The target is a HIT family protein.

Target sequence: MCIFCSIVAREIPSEAVYEDEHVLAFLDIMPSAPGHCVVIPKYHAALFHELPPVSAAALGTALVKVSGALIKAMECSCYNIVNNNGPDAGQEVPHIHFHIIPRKAGDGLGYKFSPQNGEELSKIAARIRKCIE

Starting binder sequence: SLKRKERALKELEKILEKIKKAFEEGKSAKEIKKIMREFAKLAKKNGVDVDSEIIDSVDDKRLPLILLPMMEAFGAYKLEVRIEKEEAAQ

Predicted structure:
Amino acid sequence: MCIFCSIVAREIPSEAVYEDEHVLAFLDIMPSAPGHCVVIPKYHAALFHELPPVSAAALGTALVKVSGALIKAMECSCYNIVNNNGPDAGQEVPHIHFHIIPRKAGDGLGYKFSPQNGEELSKIAARIRKCIE
Amino acid sequence: SLKRKERALKELEKILEKIKKAFEEGKSAKEIKKIMREFAKLAKKNGVDVDSEIIDSVDDKRLPLILLPMMEAFGAYKLEVRIEKEEAAQ
Repeated sequence: MCIFCSIVAREIPSEAVYEDEHVLAFLDIMPSAPGHCVVIPKYHAALFHELPPVSAAALGTALVKVSGALIKAMECSCYNIVNNNGPDAGQEVPHIHFHIIPRKAGDGLGYKFSPQNGEELSKIAARIRKCIE
Repeated sequence: SLKRKERALKELEKILEKIKKAFEEGKSAKEIKKIMREFAKLAKKNGVDVDSEIIDSVDDKRLPLILLPMMEAFGAYKLEVRIEKEEAAQ
């Protein structure tokens, strides 16, 4: 049972804020901040890079539209867009989903990077370029 | 302590699987909410805030929606524990 597919099929009710042929966006029922949205492709795939081109294009457009609407409706200027892919990135639901989370100073939400010295950048870039189809 | 957090992580994962299985087996909303409250209690004890009031108030049709943020909170906690474990090994 995929919960997101059940929401798309309207088997589980949700508070939808945007929908088109390929994409559904709805409010998180236990939001991390007021206005926290979840944006999903209707196409069922676990990992972002598995998304077909038509769905990927529609998802990108929807993320822009929903973010813009969120800024206006919640009167905020800051937000995160978060998409976790794979267990080591904290993905627990095997269906592509994006969180849009409004942010304010003092909200107590965590976000951590640990910048390191970027060595061998030319070699790494060449390796990545070889894998782009 | 890290050992306590690792034990909590294993227990949280076990409770989540019980919730998923209860949905698959068609258990009542009352039974599922009881298991969900077990998750919320243990999560809170370990600094992971899961709103137990919505578990009690949500209608039966929307009950599966509660599983989504529980799974996200579990994933975040799992990642936090792994990072702490890796730092301790350095």

All structures and outcomes described here were computed rather than measured, so they are plausible but untested predictions.

The first candidate was I55D/K61L. Binder I55, in helix 3, grazed target M30, while K61, in helix 4, rested against target P13. Under this variant, interaction with the target was predicted to be strongly disfavoured. The model could not place the binder reliably. A charge beside the nonpolar methionine may have been costly, but the two edits could not be separated.

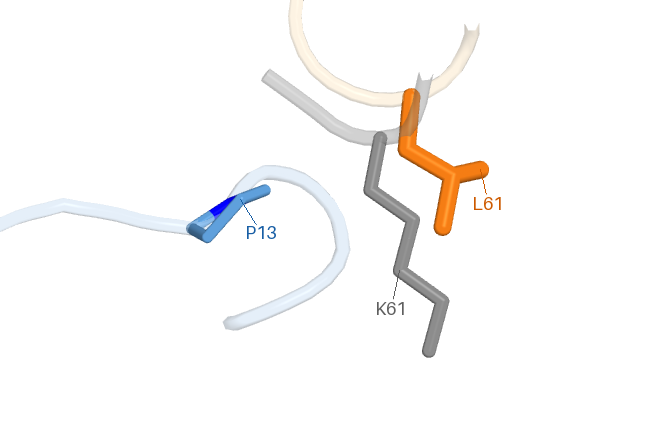
K61L beside target P13, with the old side chain in gray, the new one in orange and the target in blue. Only one of the repeated predictions is pictured each time, with dashes for its possible hydrogen bonds; only those that persist from model to model count as bonds in the text.

Next came I54V/E72D, which shortened two side chains of the starting design. I54, in helix 3, touched target I29 and M30; E72, in helix 4, hydrogen-bonded to target H97 and lay against H99. As I read the prediction, this was a gain for binding, and it became the best design so far. V54 kept only M30, and D72 lost the hydrogen bond and sat near the like charge of target D28. These contacts did not explain the gain.

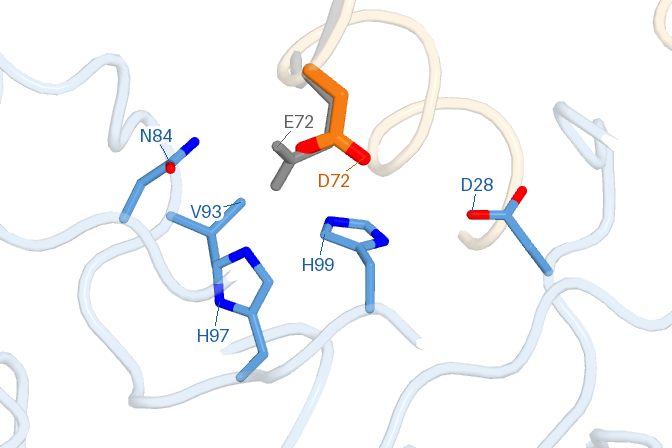
E72D with target D28, H97 and H99.

R62Q/L68F/F74L changed three positions in helix 4. R62 touched target P13 and by now formed a salt bridge with E15, L68 met target I3, F4 and F26, and F74 leaned on target E92. From what the model said, the candidate likely diminished binding. Q62 exchanged the salt bridge for a hydrogen bond to the P13 backbone, and L74 kept E92. F68 left I3 and F26 and reached target V38, V93 and both histidines. The lost charge pair or the bulkier ring could have been responsible.

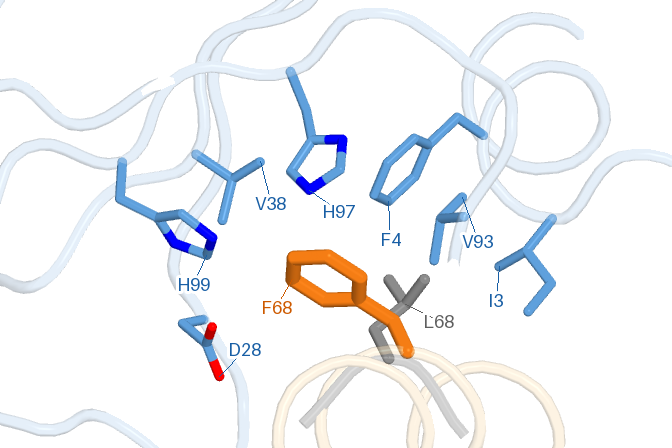
L68F among target I3, F4, V38, V93, H97 and H99.

E38K/D72E reversed a charge in helix 2, where binder E38 had no lasting target contact, and restored glutamate in place of the aspartate near target D28. The predicted outcome for engagement of the target was a loss. K38 stayed clear of the target, while E72 regained its hydrogen bond to H97 and its contact with H99. This suggested that the shorter acid fitted better despite the nearby like charge, although an indirect effect of K38 remained possible.

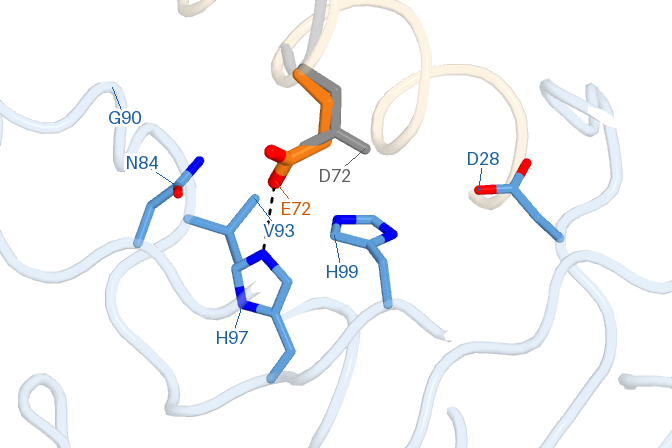
D72E near target D28, H97 and H99.

L68I/P69N edited neighbours in helix 4. L68 lay against target I3, F4 and F26, and P69 against target I29 and M30. In this binder, the pair was predicted to boost binding, and both edits were carried forward. I68 traded F26 for V93, and N69 kept M30 while hydrogen-bonding to target D28. Elsewhere, binder P64 gained contact with I3, and D72 bonded to H97 and no longer clashed in charge with D28. An amide can donate a hydrogen bond to a carboxylate, which proline cannot, so this was a plausible source of the gain.

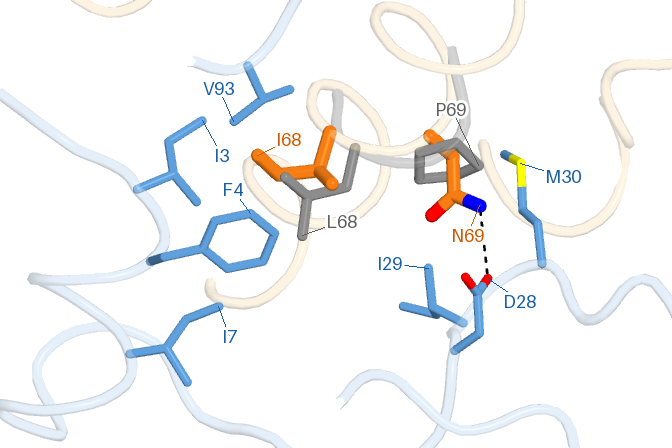
L68I/P69N with target I3, F4, D28, I29, M30 and V93.

P64S/N69T/E87Q also lay in helix 4. P64 touched target I3 and I12, N69 bonded to target D28 and touched M30, and E87 only brushed target K112. The computed effect on binding was highly unfavourable. T69 and Q87 kept their predecessors' contacts, but S64 lost I12. A small polar serine probably covered the isoleucines less well than proline's ring, though the other edits may have contributed.

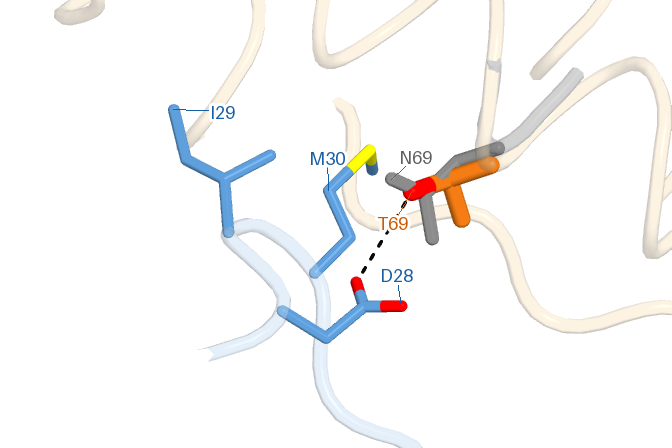
N69T beside target D28, I29 and M30.

In V54K/D72H, the helix 3 valine had rested on target M30, and the helix 4 aspartate by now hydrogen-bonded to both target H97 and H99. With these edits, the modelled interaction was disfavoured. K54 kept M30 and added a hydrogen bond to the backbone of target I29, while H72 merely lay against H99. The new bond apparently did not make up for those lost at the histidines.

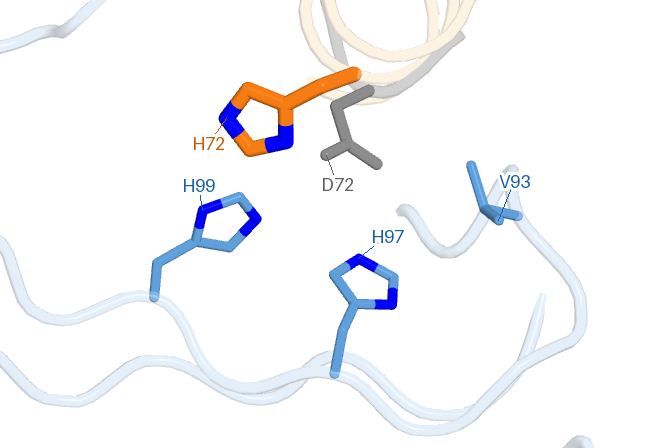
D72H with target V93, H97 and H99.

K61F/F74N/G75M replaced three helix 4 residues: K61 against target P13, F74 against target E92, and G75, which skimmed target G90 and E92. I took the prediction as a large loss for binding. No dependable arrangement of the complex emerged. Removing the aromatic ring at 74 or adding bulk at 61 or 75 could each have disturbed the fit.

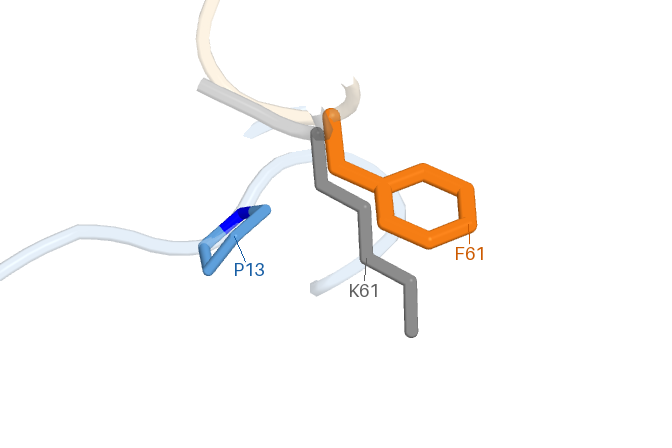
K61F next to target P13.

V54Y/P64L/G75K enlarged residues in helices 3 and 4. V54 touched target M30, P64 touched target I3 and I12, and G75 lay just within reach of target G90 and E92. According to the model, this likely weakened binding a great deal. The binder's position became uncertain, leaving no contacts to interpret. Crowding was one possibility, especially where glycine had allowed the helix to approach a target loop.

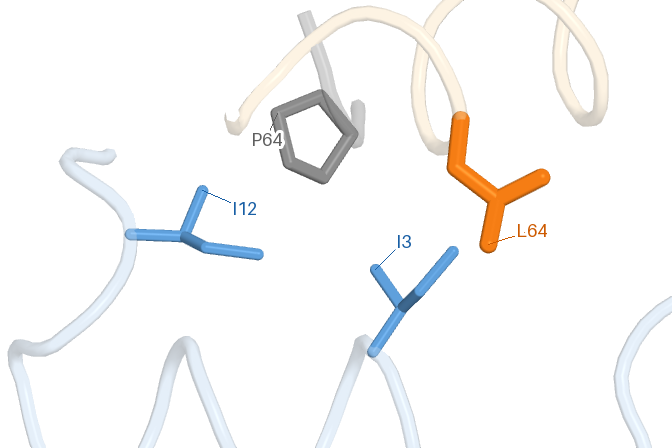
P64L with target I3 and I12.

P64D/M71F/L79F spanned much of helix 4. P64 met target I3 and I12, M71 met target E92 and V93, and L79 met target D88 and A89. The predicted result was a severe loss of engagement. Again the model found no trustworthy placement. Aspartate is a poor partner for isoleucines, and the two rigid rings may have been hard to accommodate, but no edit could be singled out.

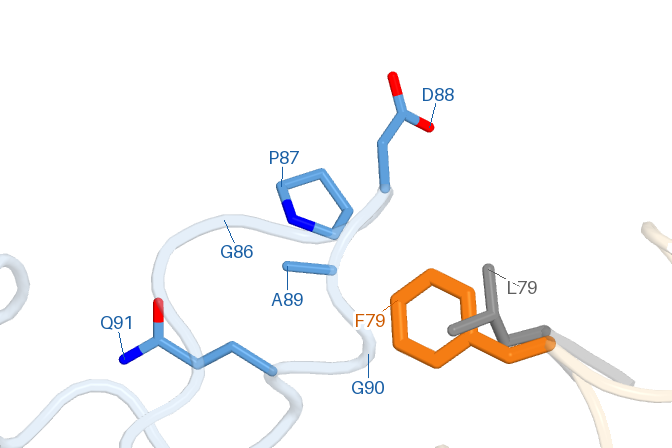
L79F near target P87, D88, A89 and G90, with the variant laid onto the earlier design's pose.

F39Y/M70I/L79V involved F39 in helix 2 and M70 in helix 4, neither in regular contact with the target, and L79, which lay against target D88 and A89. These edits were predicted to strengthen binding, giving a new best design so far. Y39 and I70 remained out of contact, V79 lightly touched the target stretch from P87 to G90, and binder I66 gained contact with target I29. The smaller valine may have let the helix settle, or the other edits may have adjusted the binder's own packing.

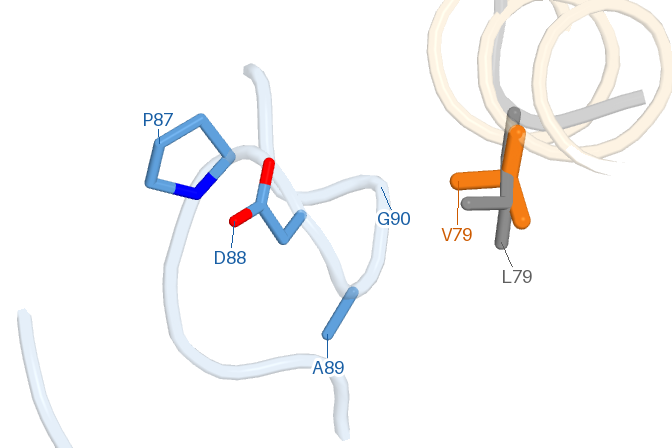
L79V beside target P87, D88, A89 and G90.

D72N/R82Y removed two charges from helix 4. D72 bonded to target H97 and H99, while R82 held target D88 through a salt bridge and a hydrogen bond to its backbone. The predicted effect was unfavourable for binding. N72 kept only H97, and Y82 had no persistent contact. Binder V79 moved against target A89, and binder D51 lost target M30. Weakening both polar anchors was the likely cost.

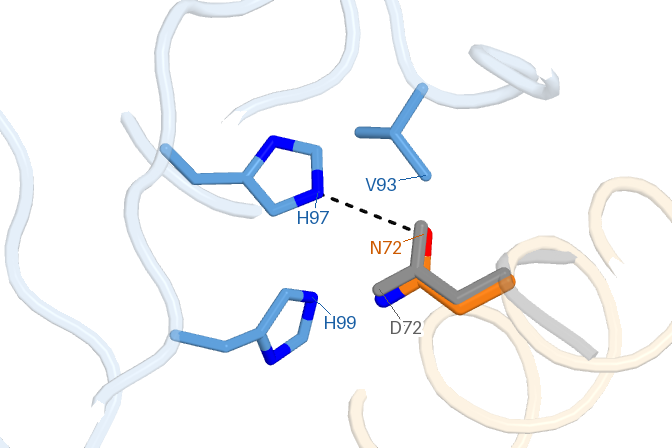
D72N with target V93, H97 and H99.

V50A/I55K/D72T changed loop residue V50, which rested on target M30, helix 3 residue I55, which grazed it, and D72 at the target histidines. For this candidate, the computed interaction was heavily disfavoured. The binder could not be positioned with any certainty. It may have suffered from less nonpolar cover around M30, the missing carboxylate, or both.

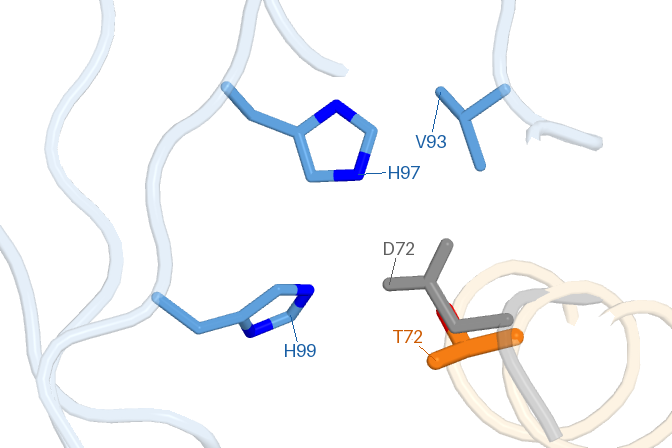
D72T near target V93, H97 and H99.

D72L/V79N swapped polarity at two helix 4 sites: the aspartate bonded to target H97 and H99, and the valine lightly touching target P87 to G90. To my eye, the prediction was a major setback for binding. L72 still lay against both histidines, N79 only brushed target D88, and binder D51 lost target M30. Leucine cannot hydrogen-bond through its side chain, so simply filling the space beside the histidines seemed insufficient.

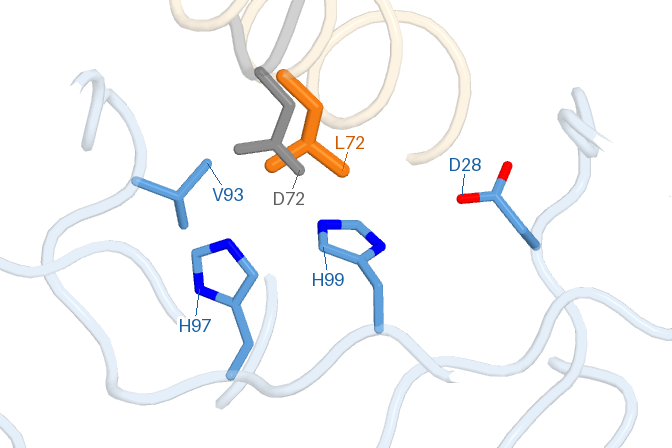
D72L with target D28, V93, H97 and H99.

M71Y/D72T altered adjacent helix 4 residues, M71 against target E92 and V93 and D72 bonded to the target histidines. Going by the model, binding likely fell sharply. Y71 kept the methionine's partners, but T72 hardly reached H99. Binder P64 lost target I3, I68 shifted from target V93 to F26, and R62 gained contact with target E15. The missing hydrogen bonds and the larger ring may together have displaced the helix.

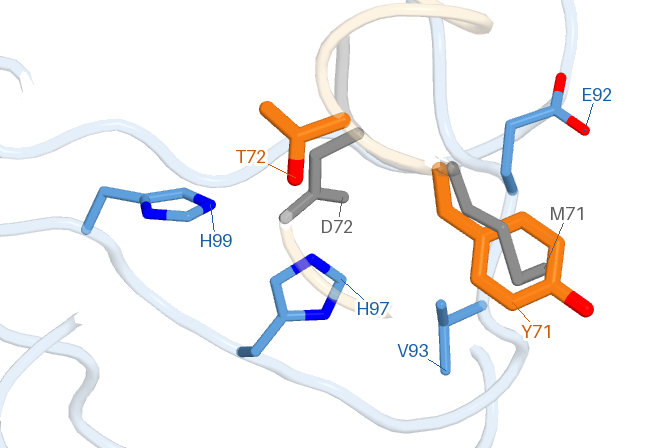
M71Y/D72T with target E92, V93, H97 and H99.

D51M/V79I replaced a loop aspartate touching target M30 and the helix 4 valine skimming target P87 to G90. The modelled outcome was a decline in engagement. M51 kept M30, and I79 pressed more fully against D88, A89 and G90. More contact did not bring a better prediction, perhaps because position 79 had little room or because the loop preferred aspartate.

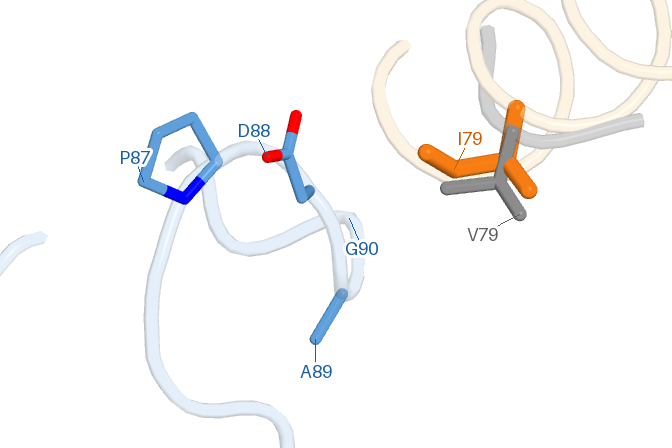
V79I against target D88, A89 and G90.

D72S/A76N/R82S lay in helix 4, where D72 bonded to the target histidines, A76 grazed target G90, and R82 paired with target D88. Here the edits were expected to reduce binding. S72 scarcely touched H99, N76 brushed target N84 and G90, S82 lost steady contact, and binder I68 lost target V93. The uncharged serines were probably unable to replace either anchor.

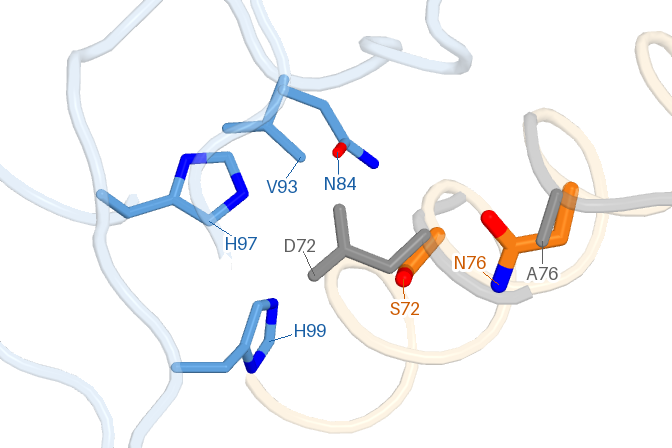
D72S/A76N with target N84, V93, H97 and H99.

D51I/V79Y changed the loop residue against target M30 and the helix 4 residue beside target P87 to G90. The predicted effect on binding was very unfavourable. I51 kept M30, Y79 touched only A89, and binder R62 gained contact with target E15. The large ring may have fitted poorly, although the loop edit could have shared the blame.

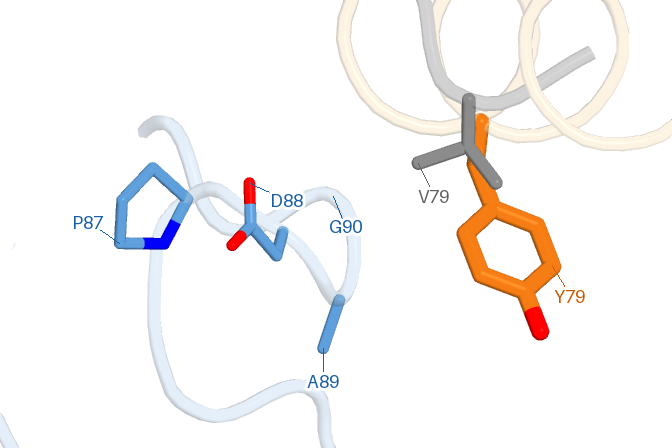
V79Y near target P87, D88, A89 and G90.

The best design overall carried F39Y/I54V/L68I/P69N/M70I/E72D/L79V. It was predicted to bind far better than the starting design, with a confidently modelled interface.

Final binder sequence: SLKRKERALKELEKILEKIKKAFEEGKSAKEIKKIMREYAKLAKKNGVDVDSEVIDSVDDKRLPLILINIMDAFGAYKVEVRIEKEEAAQ

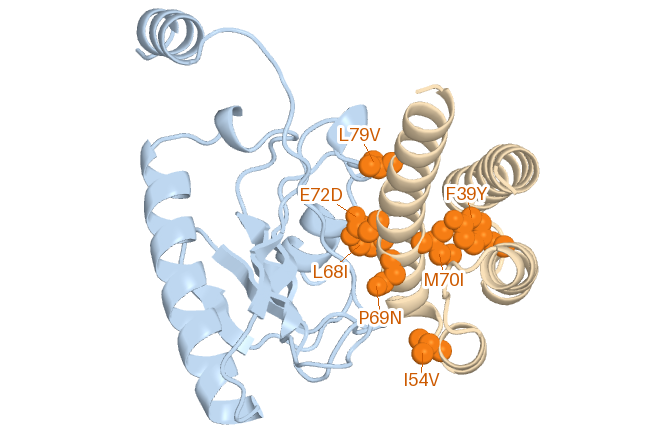
The whole final complex, with the target in pale blue, the binder in pale orange and the side chains that differ from the start as orange spheres.

The predictions favoured a binder that met this target mainly through helix 4. Nonpolar P64, L65, L67 and I68 covered target I3, F4, I7 and I12, while M71 and F74 lay against the E92 and V93 loop. Binder V50, D51, V54 and I66 gathered around target M30, and K61 and R62 rested on target P13.

The favoured polar partners were a short acid at 72 for target H97 and H99, asparagine at 69 for target D28, and basic residues at 62, 78 and 82 for target E15, E92 and D88, respectively. Small side chains appeared to suit positions 54, 75 and 79.

The predictions argued against replacing D72 or P64, removing the charge at 62 or 82, and placing aromatic rings at 68, 71 or 79. Because every candidate combined edits, these preferences remained inferences, with aspartate at 72 the best supported.